A phenylalanine on a helix of the target, a response regulator from unclassified Roseateles, was the most distinctive residue of the site, with six side chains of the starting nanobody gathered around it. The structures and binding effects described here were all predicted by computation, and none was measured.

The target sequence was: MRKQLLLIESRTDIRSFLRARLEAEDVDILECADAATGEILARSCRPDAVVLDRFMPGPIDGMELCRRIKADPSLWRTRILMLGADQFEDIVIDLAEGADEYLPQSCAPEHVQQQLSAWLEDVPETILDISL

The starting binder was: QVQLQESGGGLVQAGGSLRLSCAASGTIFRILASGWYRQAPGKEREFVAAILRTGYTLYADSVKGRFTISRDNAKNTVYLQMNSLKPEDTAVYYCAVVDRGGGRGRIERYWGQGTQVTVSS

Predicted structure:
């Protein structure tokens, strides 16, 4: 079955870059620019992966949305890539709120694409741990 | 529980190099980040460098260009190559690992016992 990706990212150039590169990888891509729409799409579509902008405008920021998605039992399979600050203690906080992986917003969009491609390739993780 | 063992510290003259290692063992689920902190006598512990599971590396400004963090996932080991050492780099260096417990377990940060690095002028 095709994997489903949800992009919750206000930066239009990043969304456009990721859509263009990932459409060739046999994935269904949903996107939005705000957290309220993102929450609705996440709950209704139950995506395999979410790219989540930590610093979205509006009353709900990316950390709050991450917490809400991870608290929803129906979204237990959904993995979250958080795009945020480049300070390590902030990264640890966001990981503690449930983000599965993290990249600074300052990194090149190709890094985001590479991480998403690894998730979407259905490659088992063979390092020392088995994720449940 | 994750256990961390640092090695590679010692005494070195200014301008010299050292390579620190930190081997992780025990019950390891999913290491999301590994890194190094240091604490000089009378000072607070400060961040030095980290490597994220994504491969992205972070450095404190004071060590950029001189220190390089790397890892060997097959050995669950993270390294800190320290070049052009200065007396100001003298500290106990602590390895830290951020691990997500089994299933949707909590994030836990584990610390090593530390290894002394002394840079003489």
């Amino acid at each position: 079955m095709r994997k489903q990706l949800l992009l919750i990212e206000s930066r239009t150039d990043i969304r456009s870059f990721l859509r263009a590169r990932l459409e060739a990888e046999d994935v269904d891509i949903l996107e939005c620019a705000d957290a309220a729409t993102g929450e609705i799409l996440a709950r209704s579509c139950r995506p395999d992966a979410v790219v989540l902008d930590r610093f979205m405008p509006g009353p709900i920021d990316g950390m709050e949305l991450c917490r809400r998605i991870k608290a929803d039992p129906s979204l237990w399979r959904t993995r979250i890539l958080m795009l945020g600050a480049d300070q390590f203690e902030d990264i640890v906080i966001d990981l503690a709120e449930g983000a599965d992986e993290y990249l600074p917003q300052s990194c090149a969009p190709e890094h985001v694409q590479q991480q998403l491609s690894a998730w979407l390739e259905d490659v088992p993780e063979t390092i020392l741990d088995i994720s449940l | 529980q994750v256990q961390l063992q640092e090695s590679g510290g010692g005494l070195v003259q200014a301008g010299g190099s050292l390579r620190l290692s930190c081997a992780a063992s025990g019950t390891i689920f999913r290491i999301l980040a590994s890194g190094w902190y240091r604490q000089a006598p009378g000072k607070e512990r400060e961040f030095v460098a980290a490597i994220l599971r994504t491969g992205y590396t972070l450095y404190a400004d004071s060590v950029k260009g001189r220190f390089t963090i790397s890892r060997d996932n097959a050995k669950n080991t993270v390294y800190l190559q320290m070049n052009s050492l200065k007396p100001e780099d003298t500290a106990v260096y602590y390895c830290a690992v951020v691990d997500r417990g089994g299933g949707r377990g909590r994030i836990e940060r584990y610390w090593g016992q530390g290894t002394q690095v002394t840079v003489s002028s």

Numbering runs sequentially along each chain, without an antibody scheme. Every substitution was made in the binder, and each round was judged against the parent sequence, the best design up to that point.

The first round put asparagine in place of Thr54, a CDR2 residue resting on the target's Glu101 and Leu103, and arginine in place of Gly103, which grazed target Leu132 from CDR3. Set against the parent sequence, the variant was indistinguishable in predicted binding and was not kept. Asn54 hydrogen-bonded to the backbone of target Tyr102, while Arg103 only brushed the target's tail.

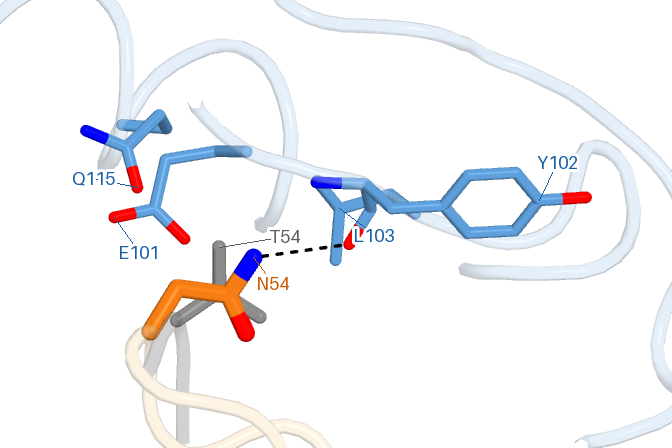
Asparagine (orange) in place of Thr54 (gray), with target Glu101, Tyr102, Leu103 and Gln115 (blue). Throughout, dashed lines are the polar contacts of just the one model drawn; the description keeps to bonds found in a majority of the models.

The second round placed histidine at Leu32, which lay against target Leu95 from CDR1, and tyrosine at Arg109, which formed a salt bridge with target Glu89 and touched Val92 from CDR3. The modelled hold on the target was far looser. No reliable pose emerged, and either substitution could have been responsible.

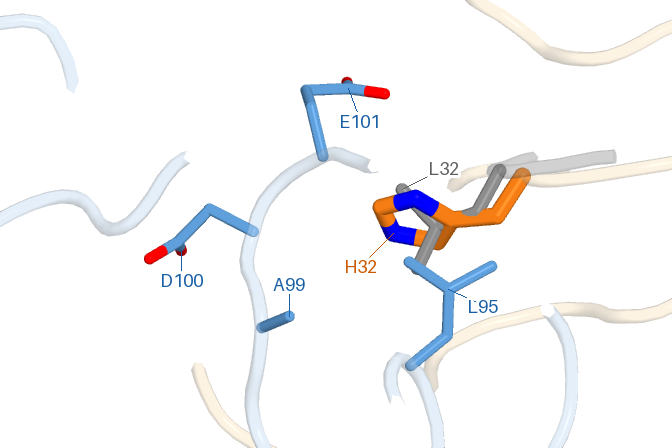
Histidine in place of Leu32, with target Leu95, Ala99, Asp100 and Glu101.

Next came glycine in place of Tyr56, which covered the target's Leu103, Pro104 and Cys107, and glutamine in place of Leu58, which met its Asp86 and the helical phenylalanine, Phe88. The predicted interaction weakened greatly. The binder could not be placed with confidence, perhaps because two packing surfaces in CDR2 had changed at once.

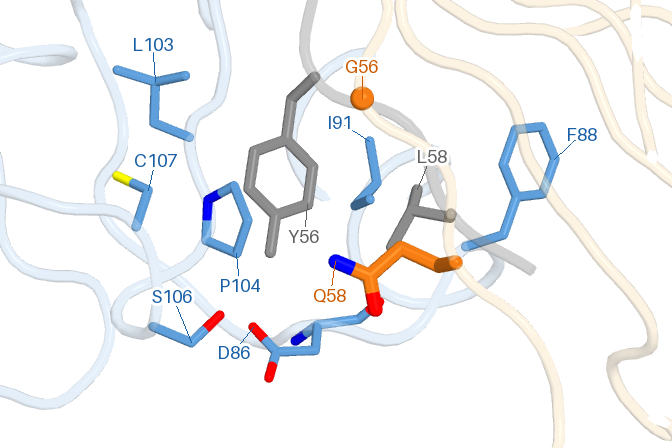
Glycine and glutamine in place of Tyr56 and Leu58, with target residues including Phe88, Leu103 and Pro104.

The fourth round tried valine in place of Leu52, a CDR2 residue seated on target Phe88 and Ile91. Computed affinity fell sharply. No dependable structure was obtained, but valine is shorter and branches nearer the backbone, so it may have fitted this hydrophobic patch poorly.

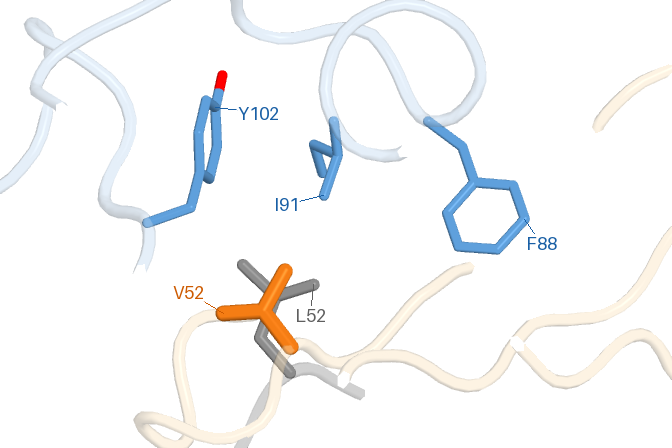
Valine in place of Leu52, with target Phe88, Ile91 and Tyr102.

Valine in place of Leu52 was then paired with tyrosine in place of Phe29, a CDR1 residue without a stable target contact. The pair severely impaired predicted binding. The pose was again uncertain, suggesting that tyrosine could not make up for the missing leucine.

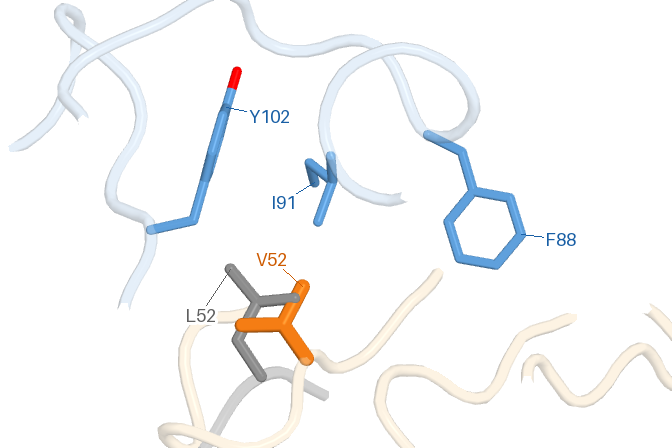
Valine in place of Leu52 in the paired variant, with target Phe88, Ile91 and Tyr102.

The sixth round combined histidine in place of Phe29 with leucine in place of Ile107, which leaned on the target's Leu95 and Ala96 from CDR3. According to the model, this likely enhanced binding, and the variant became the parent sequence. His29 made a backbone-to-backbone hydrogen bond with target Leu132, and Leu107 kept both helix contacts. Either the new bond or a better-fitting side chain might have accounted for the gain.

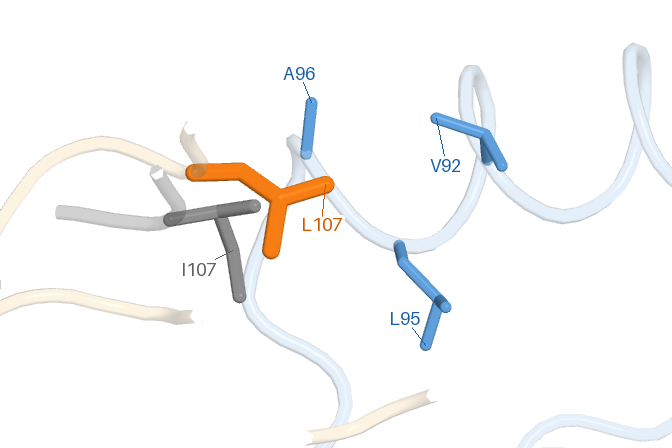
Leucine in place of Ile107, with target Val92, Leu95 and Ala96.

In CDR1, phenylalanine then took the place of Ile31, which had no consistent partner, and methionine that of Leu32, the neighbour of target Leu95. Predicted binding was inferior to that of the new parent sequence. Phe31 found no partner and Met32 still reached Leu95, so the contacts did not explain the decline.

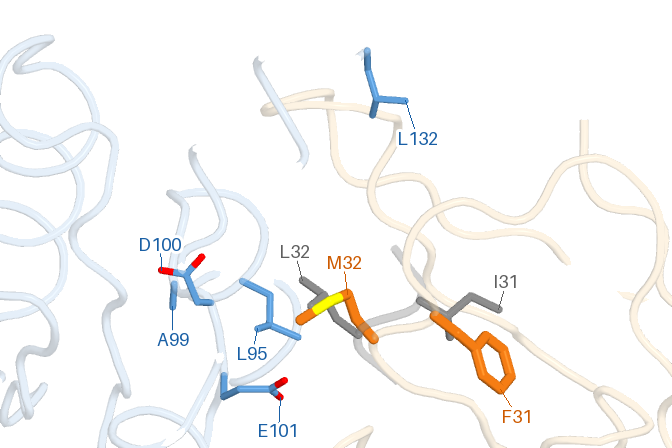
Phenylalanine and methionine in place of Ile31 and Leu32, with target residues including Leu95 and Leu132.

The eighth round put valine in place of Leu32, beside target Leu95, and aspartate in place of Leu52, beside target Phe88 and Ile91. The expected hold was much looser. No trustworthy pose was found; burying a carboxylate against nonpolar side chains would probably be costly, although its effect was not isolated.

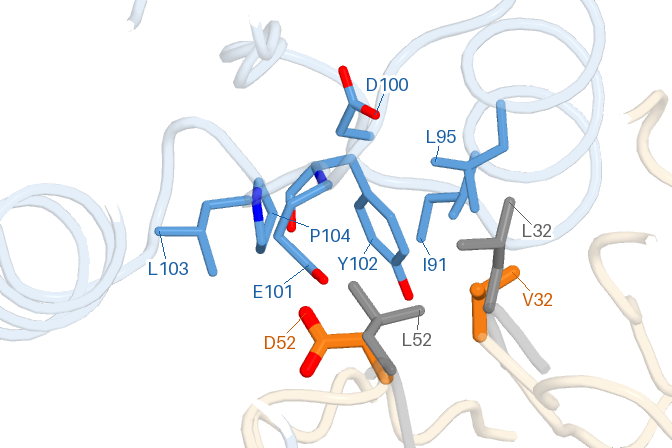
Valine and aspartate in place of Leu32 and Leu52, with target residues including Ile91, Leu95 and Tyr102.

The ninth round introduced glutamate in place of Val98, a CDR3 residue touching target Val92. The modelled interaction strengthened, and the substitution was carried forward. Glu98 still lay against Val92, as its methylene groups allow, while binder Arg109 ceased to pack there. No new salt bridge appeared, and the source of the gain remained unclear.

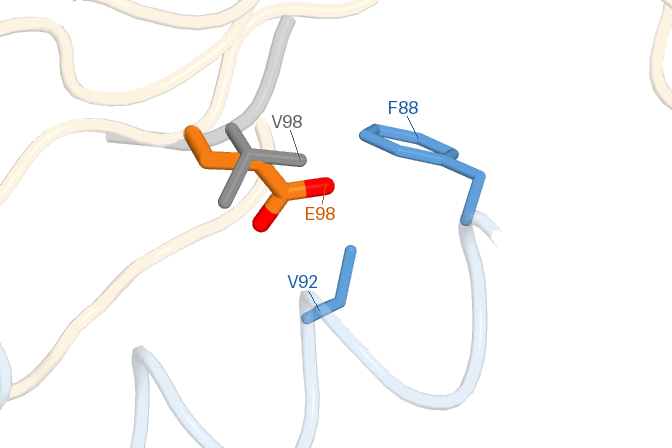
Glutamate in place of Val98, with target Phe88 and Val92.

Tyrosine in place of Arg53 and leucine in place of Arg100 followed. Arg53, in CDR2, had formed a salt bridge with target Glu101 while lying near the like-charged target Arg79. Arg100, in CDR3, had hydrogen-bonded to the target backbone at Leu95 and Ala99 and rested on Gly98. Predicted affinity fell steeply. The pose was unresolved, though leucine's side chain could not have supplied those hydrogen bonds.

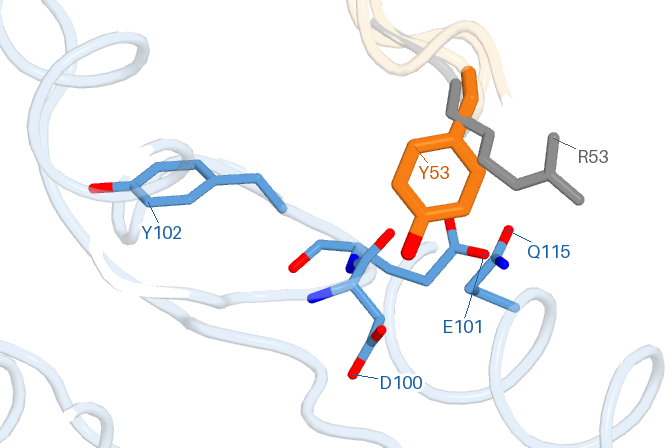
Tyrosine in place of Arg53, laid onto the earlier design's pose, with target Asp100, Glu101, Tyr102 and Gln115.

The eleventh round set glutamine in place of both Ala50, which touched target Phe88, and Leu58, by then against target Ile91. This greatly impaired computed binding. No convincing complex resulted, possibly because polar amides suited the nonpolar patch badly or because position 50 had little room.

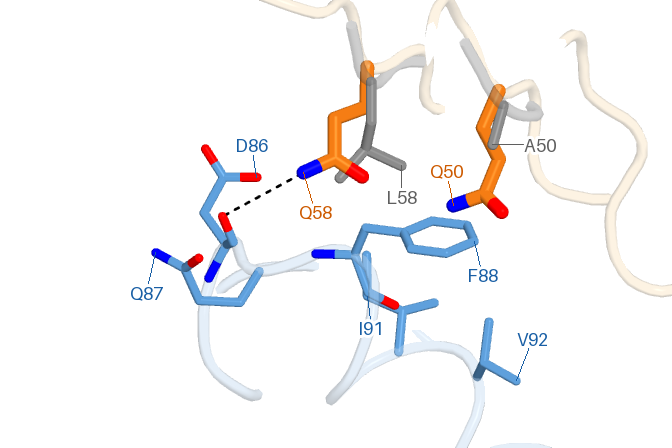
Glutamine in place of Ala50 and Leu58, with target residues including Phe88 and Ile91.

Isoleucine was next tried in place of Leu52, which now contacted the target's Phe88, Ile91 and Tyr102. The model indicated that this likely diminished binding by a wide margin. Ile52 kept Ile91 and Tyr102 but lost Phe88, and binder Tyr56 lost target Leu103 and Cys107. As with valine, branching next to the backbone appeared to give the wrong shape, even at unchanged size.

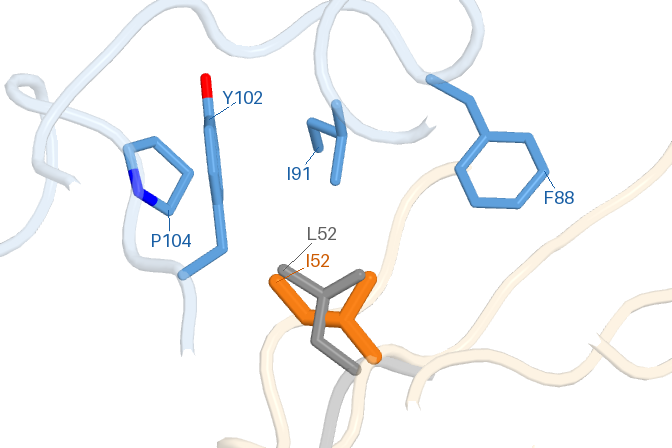
Isoleucine in place of Leu52, with target Phe88, Ile91, Tyr102 and Pro104.

The thirteenth round put threonine in place of Arg100, the hydrogen-bond donor to the backbone of target Leu95 and Ala99. Compared with the parent sequence, predicted binding was far inferior. Thr100 made no lasting contact, presumably being too short to reach the carbonyls around the end of the helix.

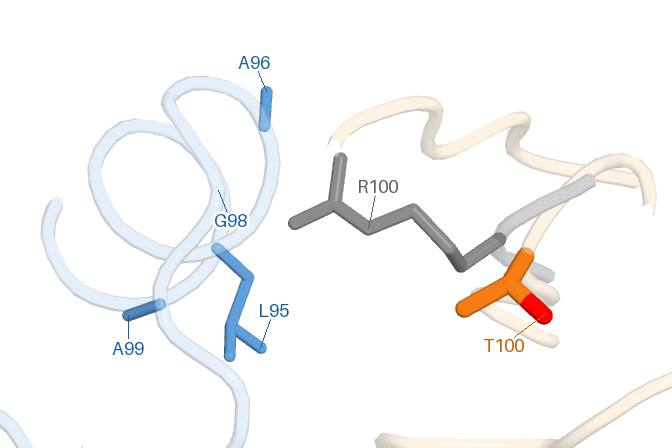
Threonine in place of Arg100, with target Leu95, Ala96, Gly98 and Ala99.

Serine in place of Arg53, the salt-bridge partner of target Glu101, was then combined with proline in place of Gly102, a CDR3 residue with no regular contact. The modelled hold was firmer, and both substitutions entered the parent sequence. Ser53 hydrogen-bonded to Glu101, neither it nor binder Arg30 lay close to target Arg79, and Pro102 gained no partner. Reduced charge repulsion or a stiffer loop may have helped, but the two were not separated.

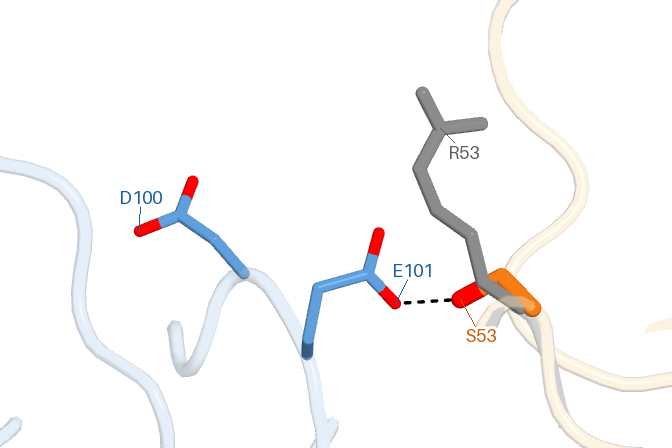
Serine in place of Arg53, with target Asp100 and Glu101.

The fifteenth round introduced tryptophan in place of Arg100, which was still bonded to the target backbone. The predicted interaction weakened markedly. Trp100 lay on target Ala96 and Gly98 without those hydrogen bonds, and binder Arg104 lost its contacts with target Lys70. Bulk seemed a poor replacement for arginine's polar tip.

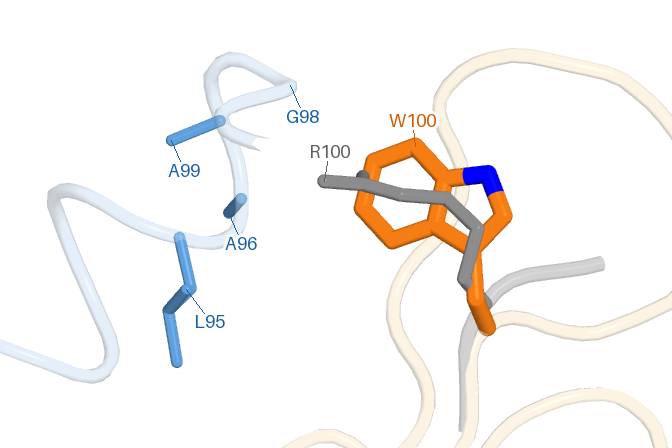
Tryptophan in place of Arg100, with target Leu95, Ala96, Gly98 and Ala99.

Alanine then stood in place of Ser53, which bonded to target Glu101, and tyrosine in place of the backbone-binding Arg100. Expected affinity dropped a long way. Both new residues merely skimmed the target, and binder Arg104 lost backbone bonds to target Lys70 and Leu75. The missing hydrogen bonds were a plausible cause, although alanine's share was unknown.

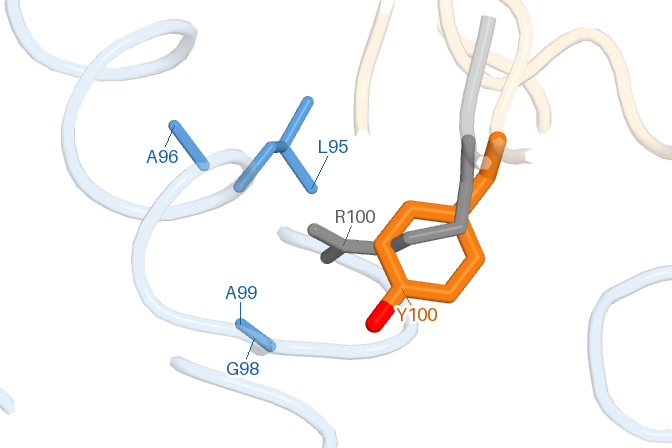
Tyrosine in place of Arg100, with target Leu95, Ala96, Gly98 and Ala99.

The seventeenth round tested leucine in place of Arg109, which by this stage only grazed target Val92. The substitution strongly impaired modelled binding. Leu109 had no stable contact, but so small a change hardly explained the result. The arginine may have supported the CDR3 conformation or complemented acidic target residues nearby.

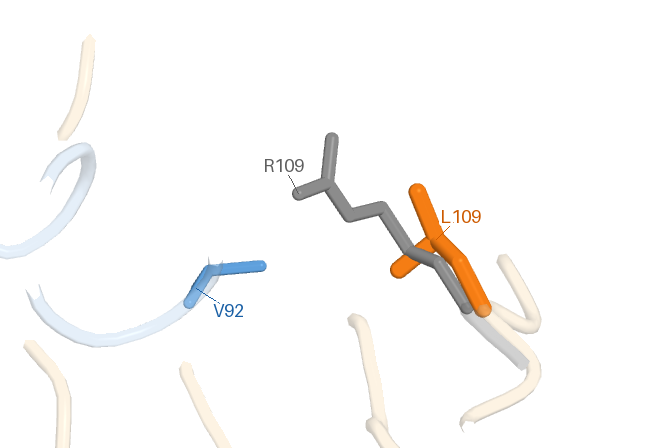
Leucine in place of Arg109, with target Val92.

The eighteenth round put asparagine in place of Pro102, which had no steady partner, and glycine in place of Leu107, which covered target Leu95 and Ala96. By the model's account, binding was likely much diminished. Asn102 found no partner and Gly107 scarcely reached the helix, although binder Arg106 gained a salt bridge with target Glu97. Lost packing and a more flexible loop could both have contributed.

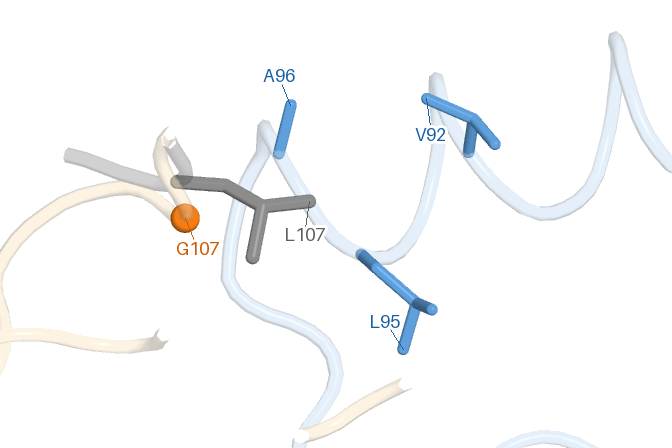
Glycine in place of Leu107, with target Val92, Leu95 and Ala96.

The best design was therefore that of the fourteenth round, which carried His29, Ser53, Glu98, Pro102 and Leu107 and was predicted to bind far better than the starting nanobody.

Its sequence was: QVQLQESGGGLVQAGGSLRLSCAASGTIHRILASGWYRQAPGKEREFVAAILSTGYTLYADSVKGRFTISRDNAKNTVYLQMNSLKPEDTAVYYCAVEDRGPGRGRLERYWGQGTQVTVSS

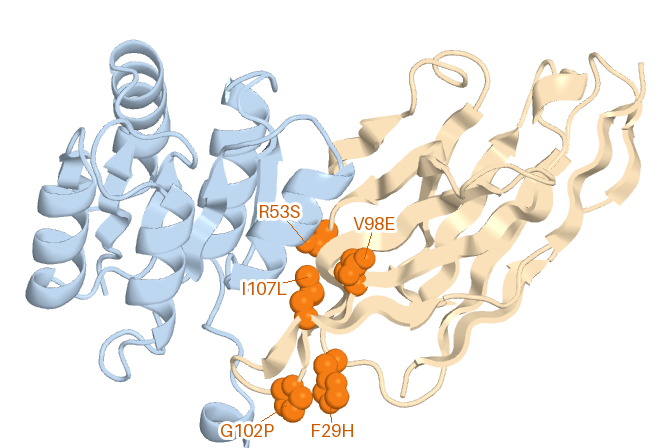
The final complex, with the target in pale blue, the binder in pale orange and the side chains that differ from the start as orange spheres.

Overall, the predictions favoured a closely fitted nonpolar pocket around target Phe88, built from binder Ala33, Tyr37, Phe47, Ala50 and Leu52. Shape mattered at position 52, where even valine and isoleucine were strongly disfavoured. Around this pocket, binder Leu32, Leu58 and Leu107 covered the target helix at Ile91, Leu95 and Ala96, and binder Tyr56 lay across target Leu103, Pro104 and Cys107. Hydrophobic or aromatic side chains appeared to suit these positions, although the evidence came from paired substitutions.

At the polar margin, the predictions favoured arginine at binder position 100, long enough to donate hydrogen bonds to the target backbone, along with glutamate at 98 and arginine at 109, for reasons the contacts left open. Binder Arg104 held further backbone groups, and the small polar Ser53 and Thr54 met the target strand at Glu101 and Tyr102. The changes to avoid, on these predictions, were early branching at position 52, polar residues or glycine in the pocket and its surrounding hydrophobic positions, and replacement of Arg100 or Arg109.